Interviewer: How does a nanobody get a grip on a surface that mixes exposed strand backbone, charged side chains and nonpolar patches? That is the problem at this site on uracil phosphoribosyltransferase from Aeropyrum pernix.

The target sequence is: MVAAVRVIGGETPLARYVLKVLRDRTTGFPEFRRYVRIAGSILAVYIAGELGWVEEEVETPLGAKAKELAPAGPVYLVGILGASLPMVEGFASMMPEARIALVAARRVEEPGRLKIEVYYSRLPRMFDGPAVVLDPMLATGKTVAEAVRLARDRGASKVVIGSIIASRQGVEYISSLYGDTPIYTLALDPELDENYFIVPGLGDAGDRALGVEP

The starting nanobody is: EVQLVESGGGLVQPGGSLRLSCAASGYTFSSYRMSWVRQAPGKGLEWIGRITSGGSTDYNPSLKSLVTISRDNSKNTLYLQMNSLRAEDTATYYCARTYEYEETYEGKTTAWEDYTYWGQGTTVTVSS

This is the structural model for those sequences.
Amino acid sequence: MVAAVRVIGGETPLARYVLKVLRDRTTGFPEFRRYVRIAGSILAVYIAGELGWVEEEVETPLGAKAKELAPAGPVYLVGILGASLPMVEGFASMMPEARIALVAARRVEEPGRLKIEVYYSRLPRMFDGPAVVLDPMLATGKTVAEAVRLARDRGASKVVIGSIIASRQGVEYISSLYGDTPIYTLALDPELDENYFIVPGLGDAGDRALGVEP
Amino acid sequence: EVQLVESGGGLVQPGGSLRLSCAASGYTFSSYRMSWVRQAPGKGLEWIGRITSGGSTDYNPSLKSLVTISRDNSKNTLYLQMNSLRAEDTATYYCARTYEYEETYEGKTTAWEDYTYWGQGTTVTVSS
Repeated sequence: MVAAVRVIGGETPLARYVLKVLRDRTTGFPEFRRYVRIAGSILAVYIAGELGWVEEEVETPLGAKAKELAPAGPVYLVGILGASLPMVEGFASMMPEARIALVAARRVEEPGRLKIEVYYSRLPRMFDGPAVVLDPMLATGKTVAEAVRLARDRGASKVVIGSIIASRQGVEYISSLYGDTPIYTLALDPELDENYFIVPGLGDAGDRALGVEP
Repeated sequence: EVQLVESGGGLVQPGGSLRLSCAASGYTFSSYRMSWVRQAPGKGLEWIGRITSGGSTDYNPSLKSLVTISRDNSKNTLYLQMNSLRAEDTATYYCARTYEYEETYEGKTTAWEDYTYWGQGTTVTVSS
């Protein structure tokens, strides 16, 4: 279980600096949005190792040849609408030819259970390359699990999850359904509160990123 | 700059065969799916088929028995082999780098196809 989760905060102090800004209750929405974008770019650097690459030769202005890497095929970013928008942009800035797919979900009230309904999506007809599911907060994992299912149903053989903060519970839920799906996150926090917020977390990522007053 | 240049068109008799080529430049050709489309005089665009980066193909069912799409990634070239040509196959043929997606809202799905880059086309005339 833990081996399928990679916690980037343990690998670079830059991730810890980004987390400091995002967790701080005094960070206003323009700076919060900027650092959500930066978090997306950091995730791209780490998630790149899960994506397929091919060697390509290029010629420099000096006329010399060098072997470098290019994506083996299309890469898809699946954004869970809301706070993921700046995060998706940050990731895409590192891989500009990635295609962006969208999922919008809402909670459906049922006694004794949490049900998620995807009411809008814009997805490739077929994922003929890896899919990266991006959600700043992997809390219960239910919305992310639906996005993973949608990508796999459309042919994605490789799915990777990127988050800023994941809960232990959310990671366990995803692993129970999709044990072969790597999770990359800047931080792994121990708990959810009674309202399913990650603790210590960073509050409501959607409100903070989109400029909604509490 | 992405460029796609079709060639190989011309006059052919009914029942004949023709192979079209598409030279691609300005991007990593081997990484992208490619499509062939055509437009007969006075008609809308008709999708012929598609080939993935890995070489898997998918065809318009009405044309499947007449066409074969292939690619040579080492030469950045896409091919369309057409056999048993008919007068109704007279058209301008285009290669394209395409993206197909579906938009779903409240359970209702609309399919979309985006032809972001395509060439100038090559004209095939099937005439006796």

Designer: Every structure here is a computational estimate, as is every gain, loss or lack of change, and none is measured. Numbering runs sequentially along each chain and follows no antibody scheme. In the starting model, the binder's CDR3 loop lies along a target strand, with Glu100, Glu102, Thr104 and Glu106 forming backbone hydrogen bonds to the target's Arg125, Leu123, Ser121 and Tyr119, respectively. Each mutant is compared with the template, meaning the best design so far.

Interviewer: What does T116W do in CDR3?

Designer: The binder's Thr116 has no consistent contact with the target. Tryptophan is predicted to be deleterious, so the template stays. The mutant cannot be placed on the target with confidence, which leaves no contacts to explain the result.

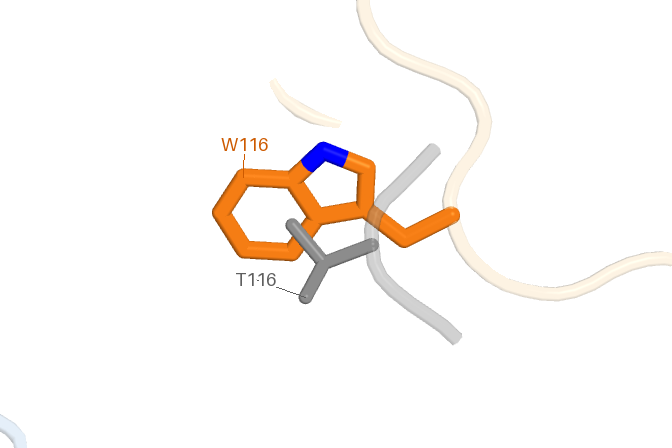
The T116W substitution is shown with the old side chain gray and the new one orange, and no target residue, otherwise blue, is near enough to draw. These views use one predicted model apiece and draw its polar contacts as dashes; the description keeps to bonds found in a majority of the models.

Interviewer: And T104N, within the paired stretch?

Designer: The binder's Thr104 bonds through its backbone to target Ser121. The mutant ranks about level with the template and is not kept. Asparagine makes the same bond, which probably explains the tolerance, since that interaction uses neither side chain.

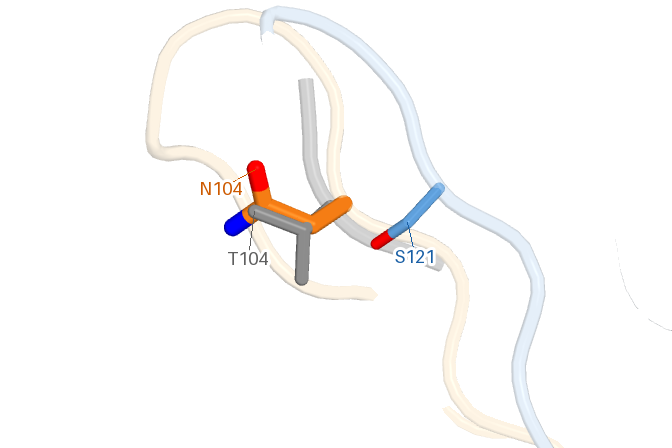
The T104N substitution is shown with target Ser121.

Interviewer: Back at position 116, what about T116S?

Designer: This removes a methyl group from a threonine with no steady partner. It is predicted to be neutral, and threonine stays. Serine only grazes target Arg99, so the methyl seems to matter little.

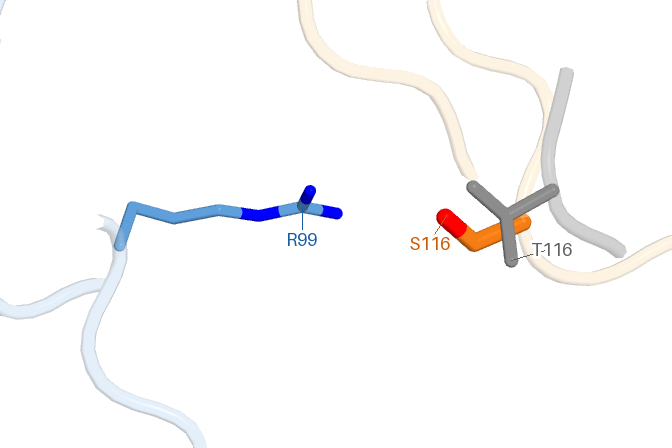
The T116S substitution appears beside target Arg99.

Interviewer: How does T116D fare?

Designer: The same unengaged threonine gives way to an acid. Predicted binding is far stronger, and this mutant becomes the template. Asp116 itself only brushes target Arg99. Elsewhere, binder Arg97 gains a salt bridge to target Glu97, and binder Tyr32 bonds to the backbone of target Gly73. Binder Tyr99 trades target Pro124 for Pro74, while binder Tyr101 loses its hydrogen bond to target Arg122. Since neither serine nor tryptophan helps, a plausible reading is that negative charge near target Arg99 settles the loop.

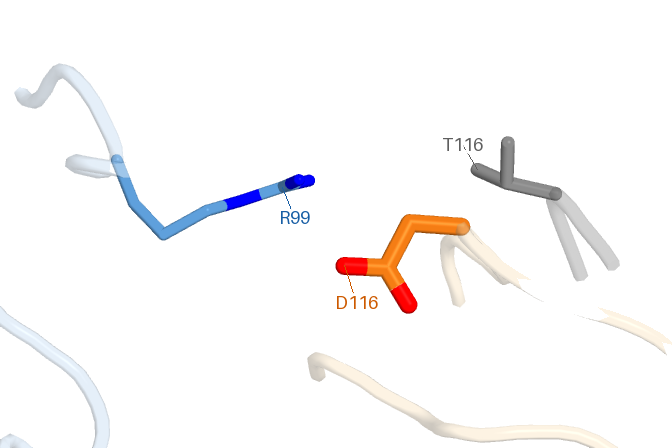
The T116D substitution is drawn with target Arg99.

Interviewer: What happens with D114L, two residues away?

Designer: The binder's Asp114 forms a salt bridge with target Arg99. With leucine, predicted affinity is lower, so aspartate is retained. Leu114 finds no lasting contact, and binder Arg97 now sits close to the like charge of target Arg99. A hydrocarbon side chain probably leaves that target arginine short of polar partners.

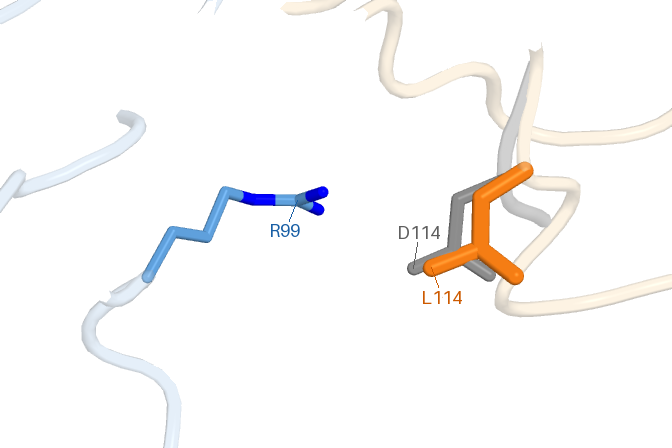
The D114L substitution is shown with target Arg99.

Interviewer: And exchanging one aromatic ring for another, with Y105W?

Designer: Tyr105, in the paired stretch of CDR3, rests against target Tyr120. The ranking is essentially unchanged, and tyrosine stays. Tryptophan reaches both Tyr119 and Tyr120 of the target, but other contacts come and go, and the wider coverage brings no evident net benefit.

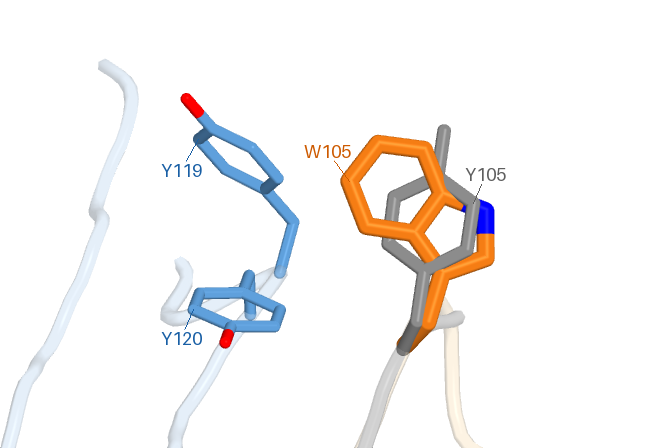
The Y105W substitution appears with target Tyr119 and Tyr120.

Interviewer: What does D114Q do?

Designer: It replaces the binder's acid that pairs with target Arg99 with an uncharged amide. The substitution is predicted to be neutral and is not carried forward. Gln114 makes only glancing contact with that arginine, so the salt bridge appears dispensable. Leucine's penalty may therefore owe more to lost polarity than to lost charge.

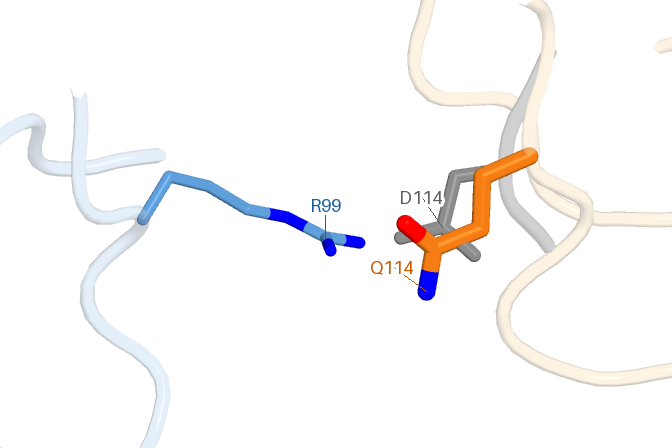
The D114Q substitution is drawn beside target Arg99.

Interviewer: And D114E?

Designer: The binder's aspartate, still bridging to target Arg99, is lengthened by one methylene. This mutant ranks slightly higher and becomes the template. Glu114 forms salt bridges with both Arg99 and Arg122 of the target. The extra reach may account for the small gain, at a position that seems to prefer polar side chains.

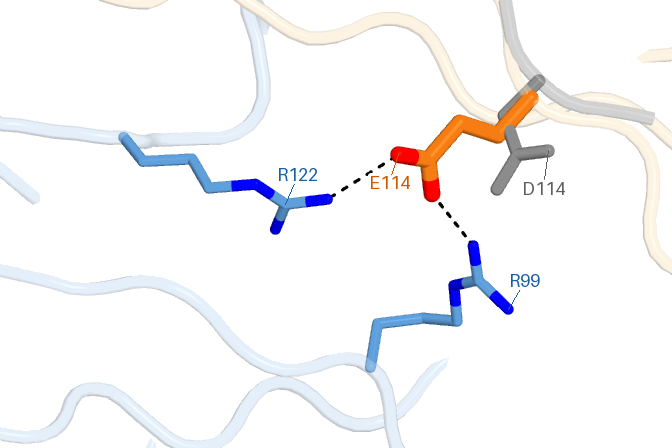
The D114E substitution is shown with target Arg99 and Arg122.

Interviewer: What about R97Y, at the base of CDR3?

Designer: The binder's Arg97 has a salt bridge to the target's Glu97. Predicted binding is weaker with tyrosine, so arginine remains. Tyr97 merely skims target Pro74 and Arg99, and binder Tyr99 loses its packing against target Pro74 and Tyr76. The likely cost is the missing charge pair, together with the disturbed packing nearby.

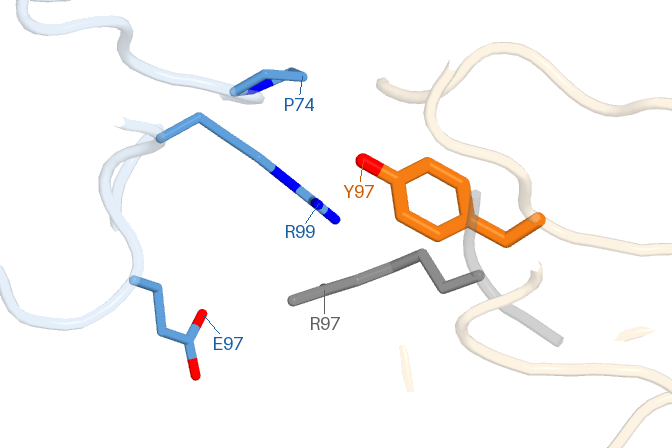
The R97Y substitution appears with target Pro74, Glu97 and Arg99.

Interviewer: Over in CDR1, how does G26Y compare?

Designer: The binder's Gly26 is in marginal contact with target Glu56. Predicted affinity is about the same, and glycine is kept. Tyrosine engages that glutamate no more closely, which suggests that this position is too peripheral to use a ring.

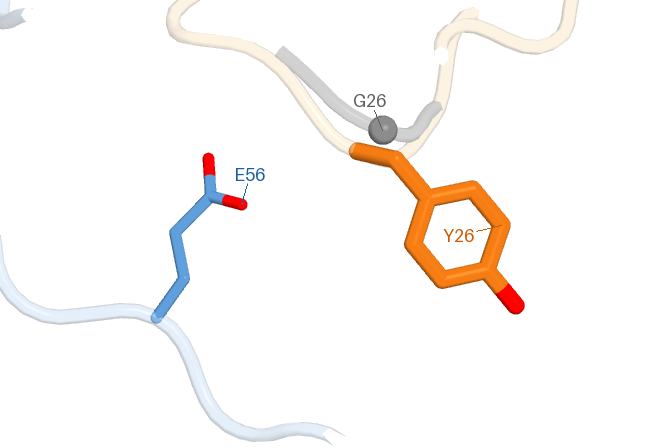
The G26Y substitution is drawn with target Glu56.

Interviewer: What does Y101W do in CDR3?

Designer: In the template, binder Tyr101 hydrogen-bonds to the backbone of target Ile100 and lies against target Arg122, Leu123 and Pro124. Tryptophan is predicted to be beneficial, and the mutant becomes the template. Trp101 gives up the hydrogen bond but keeps those three packing partners and adds target Arg99, Ile100 and Ala101. Binder Asp116 also gains a salt bridge to target Arg99, while binder Glu114 loses its bridge to target Arg122. The larger indole probably fills this patch well enough to outweigh the lost interactions.

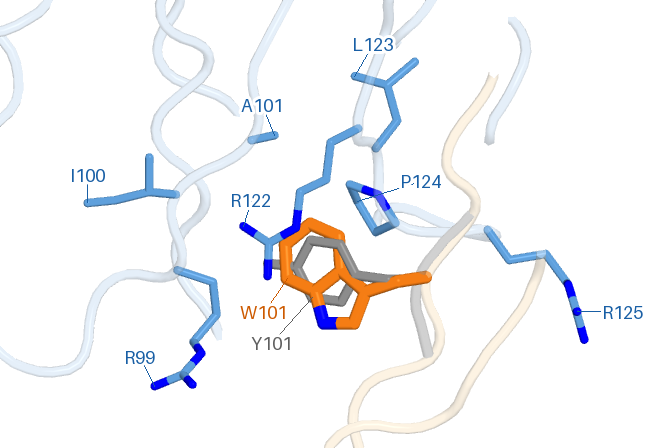
The Y101W substitution is shown among target Arg99, Ile100, Ala101, Arg122, Leu123, Pro124 and Arg125.

Interviewer: And A111E, further along the loop?

Designer: The binder's Ala111 just reaches target Arg125. The mutant ranks alongside the template and is set aside. Glu111 lies against that arginine and forms a salt bridge with it, but binder Glu100 and Glu102 lose theirs to the same residue. The acids appear to compete for one partner.

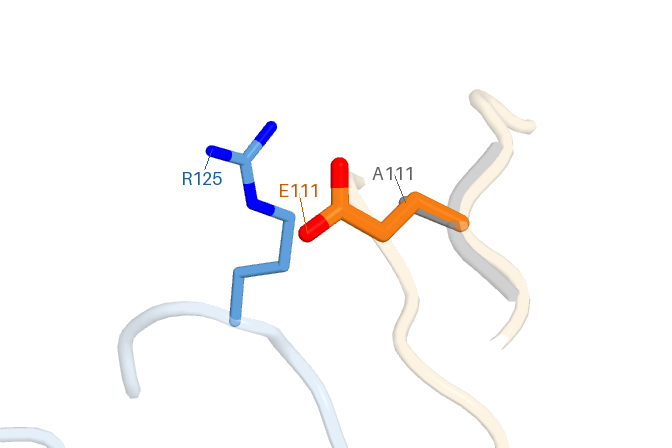
The A111E substitution appears beside target Arg125.

Interviewer: What about A111P?

Designer: This starts from the same alanine at the edge of target Arg125. Predicted binding hardly changes, so alanine stays. Proline makes similarly faint contact, and the loop apparently accepts its restricted backbone without profiting from it.

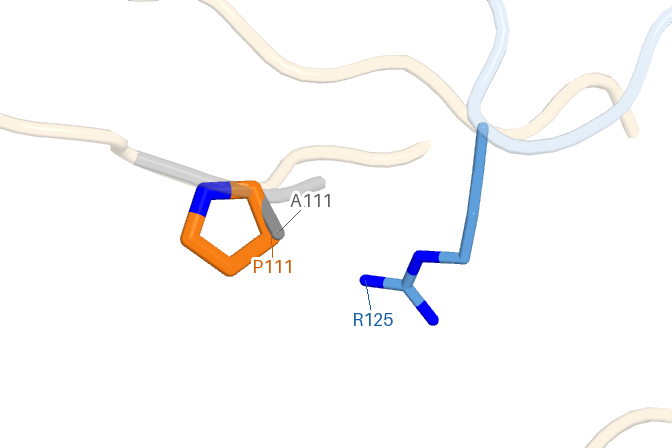
The A111P substitution is drawn with target Arg125.

Interviewer: How does Y117H fare?

Designer: Tyr117, at the end of CDR3, hydrogen-bonds to target Glu97. Histidine is predicted to be neutral and is not adopted. It loses the bond and scarcely contacts the glutamate. That bond may contribute little, or new packing between binder Arg33 and target Asp128 may compensate.

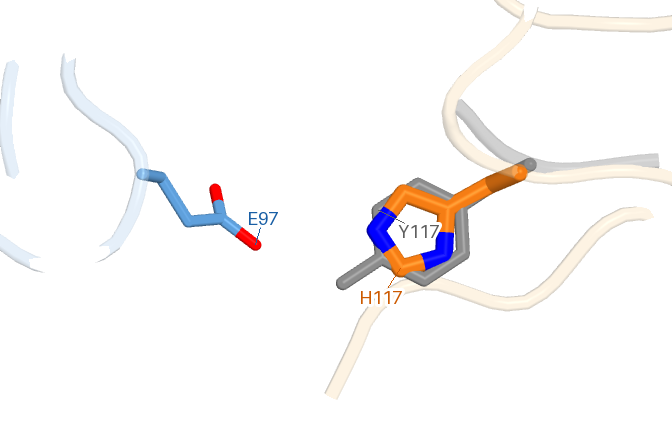
The Y117H substitution is shown with target Glu97.

Interviewer: Which design ranks highest overall?

Designer: The one carrying T116D, D114E and Y101W. It ranks far higher than the start, and its interface is predicted with confidence.

Its sequence is: EVQLVESGGGLVQPGGSLRLSCAASGYTFSSYRMSWVRQAPGKGLEWIGRITSGGSTDYNPSLKSLVTISRDNSKNTLYLQMNSLRAEDTATYYCARTYEWEETYEGKTTAWEEYDYWGQGTTVTVSS

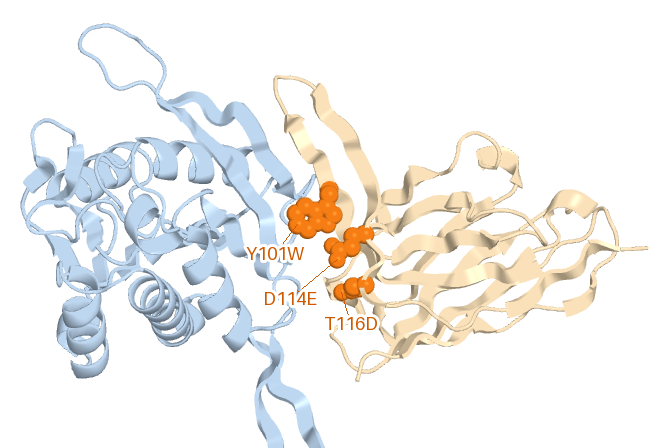
The whole final complex is shown with the target pale blue, the binder pale orange and the side chains that differ from the start as orange spheres.

Interviewer: So what does this target want from a binder?

Designer: The predictions favor a CDR3 that pairs its backbone with the target's stretch from Tyr119 to Arg125, through binder positions 100, 102, 104 and 106. Along it, binder Glu100 and Glu102 meet target Arg125, with Glu102 also reaching target Arg154, while binder Glu103 and Tyr105 lie against target Tyr120. They favor a large aromatic at binder position 101, with binder Tyr99 covering target Pro74, Tyr76 and Arg99 nearby.

They also favor locally matched charges. Near target Arg99, that means aspartate at binder position 116, the largest single gain, and a polar residue at 114, with glutamate slightly ahead. Opposite target Glu97, it means keeping the binder's Arg97.

The substitutions to avoid, by these estimates, are tryptophan at binder position 116, leucine at 114 and tyrosine at 97. Extra bulk at 26 or 105 offers no predicted advantage, and neither does another acid facing target Arg125, which already has partners.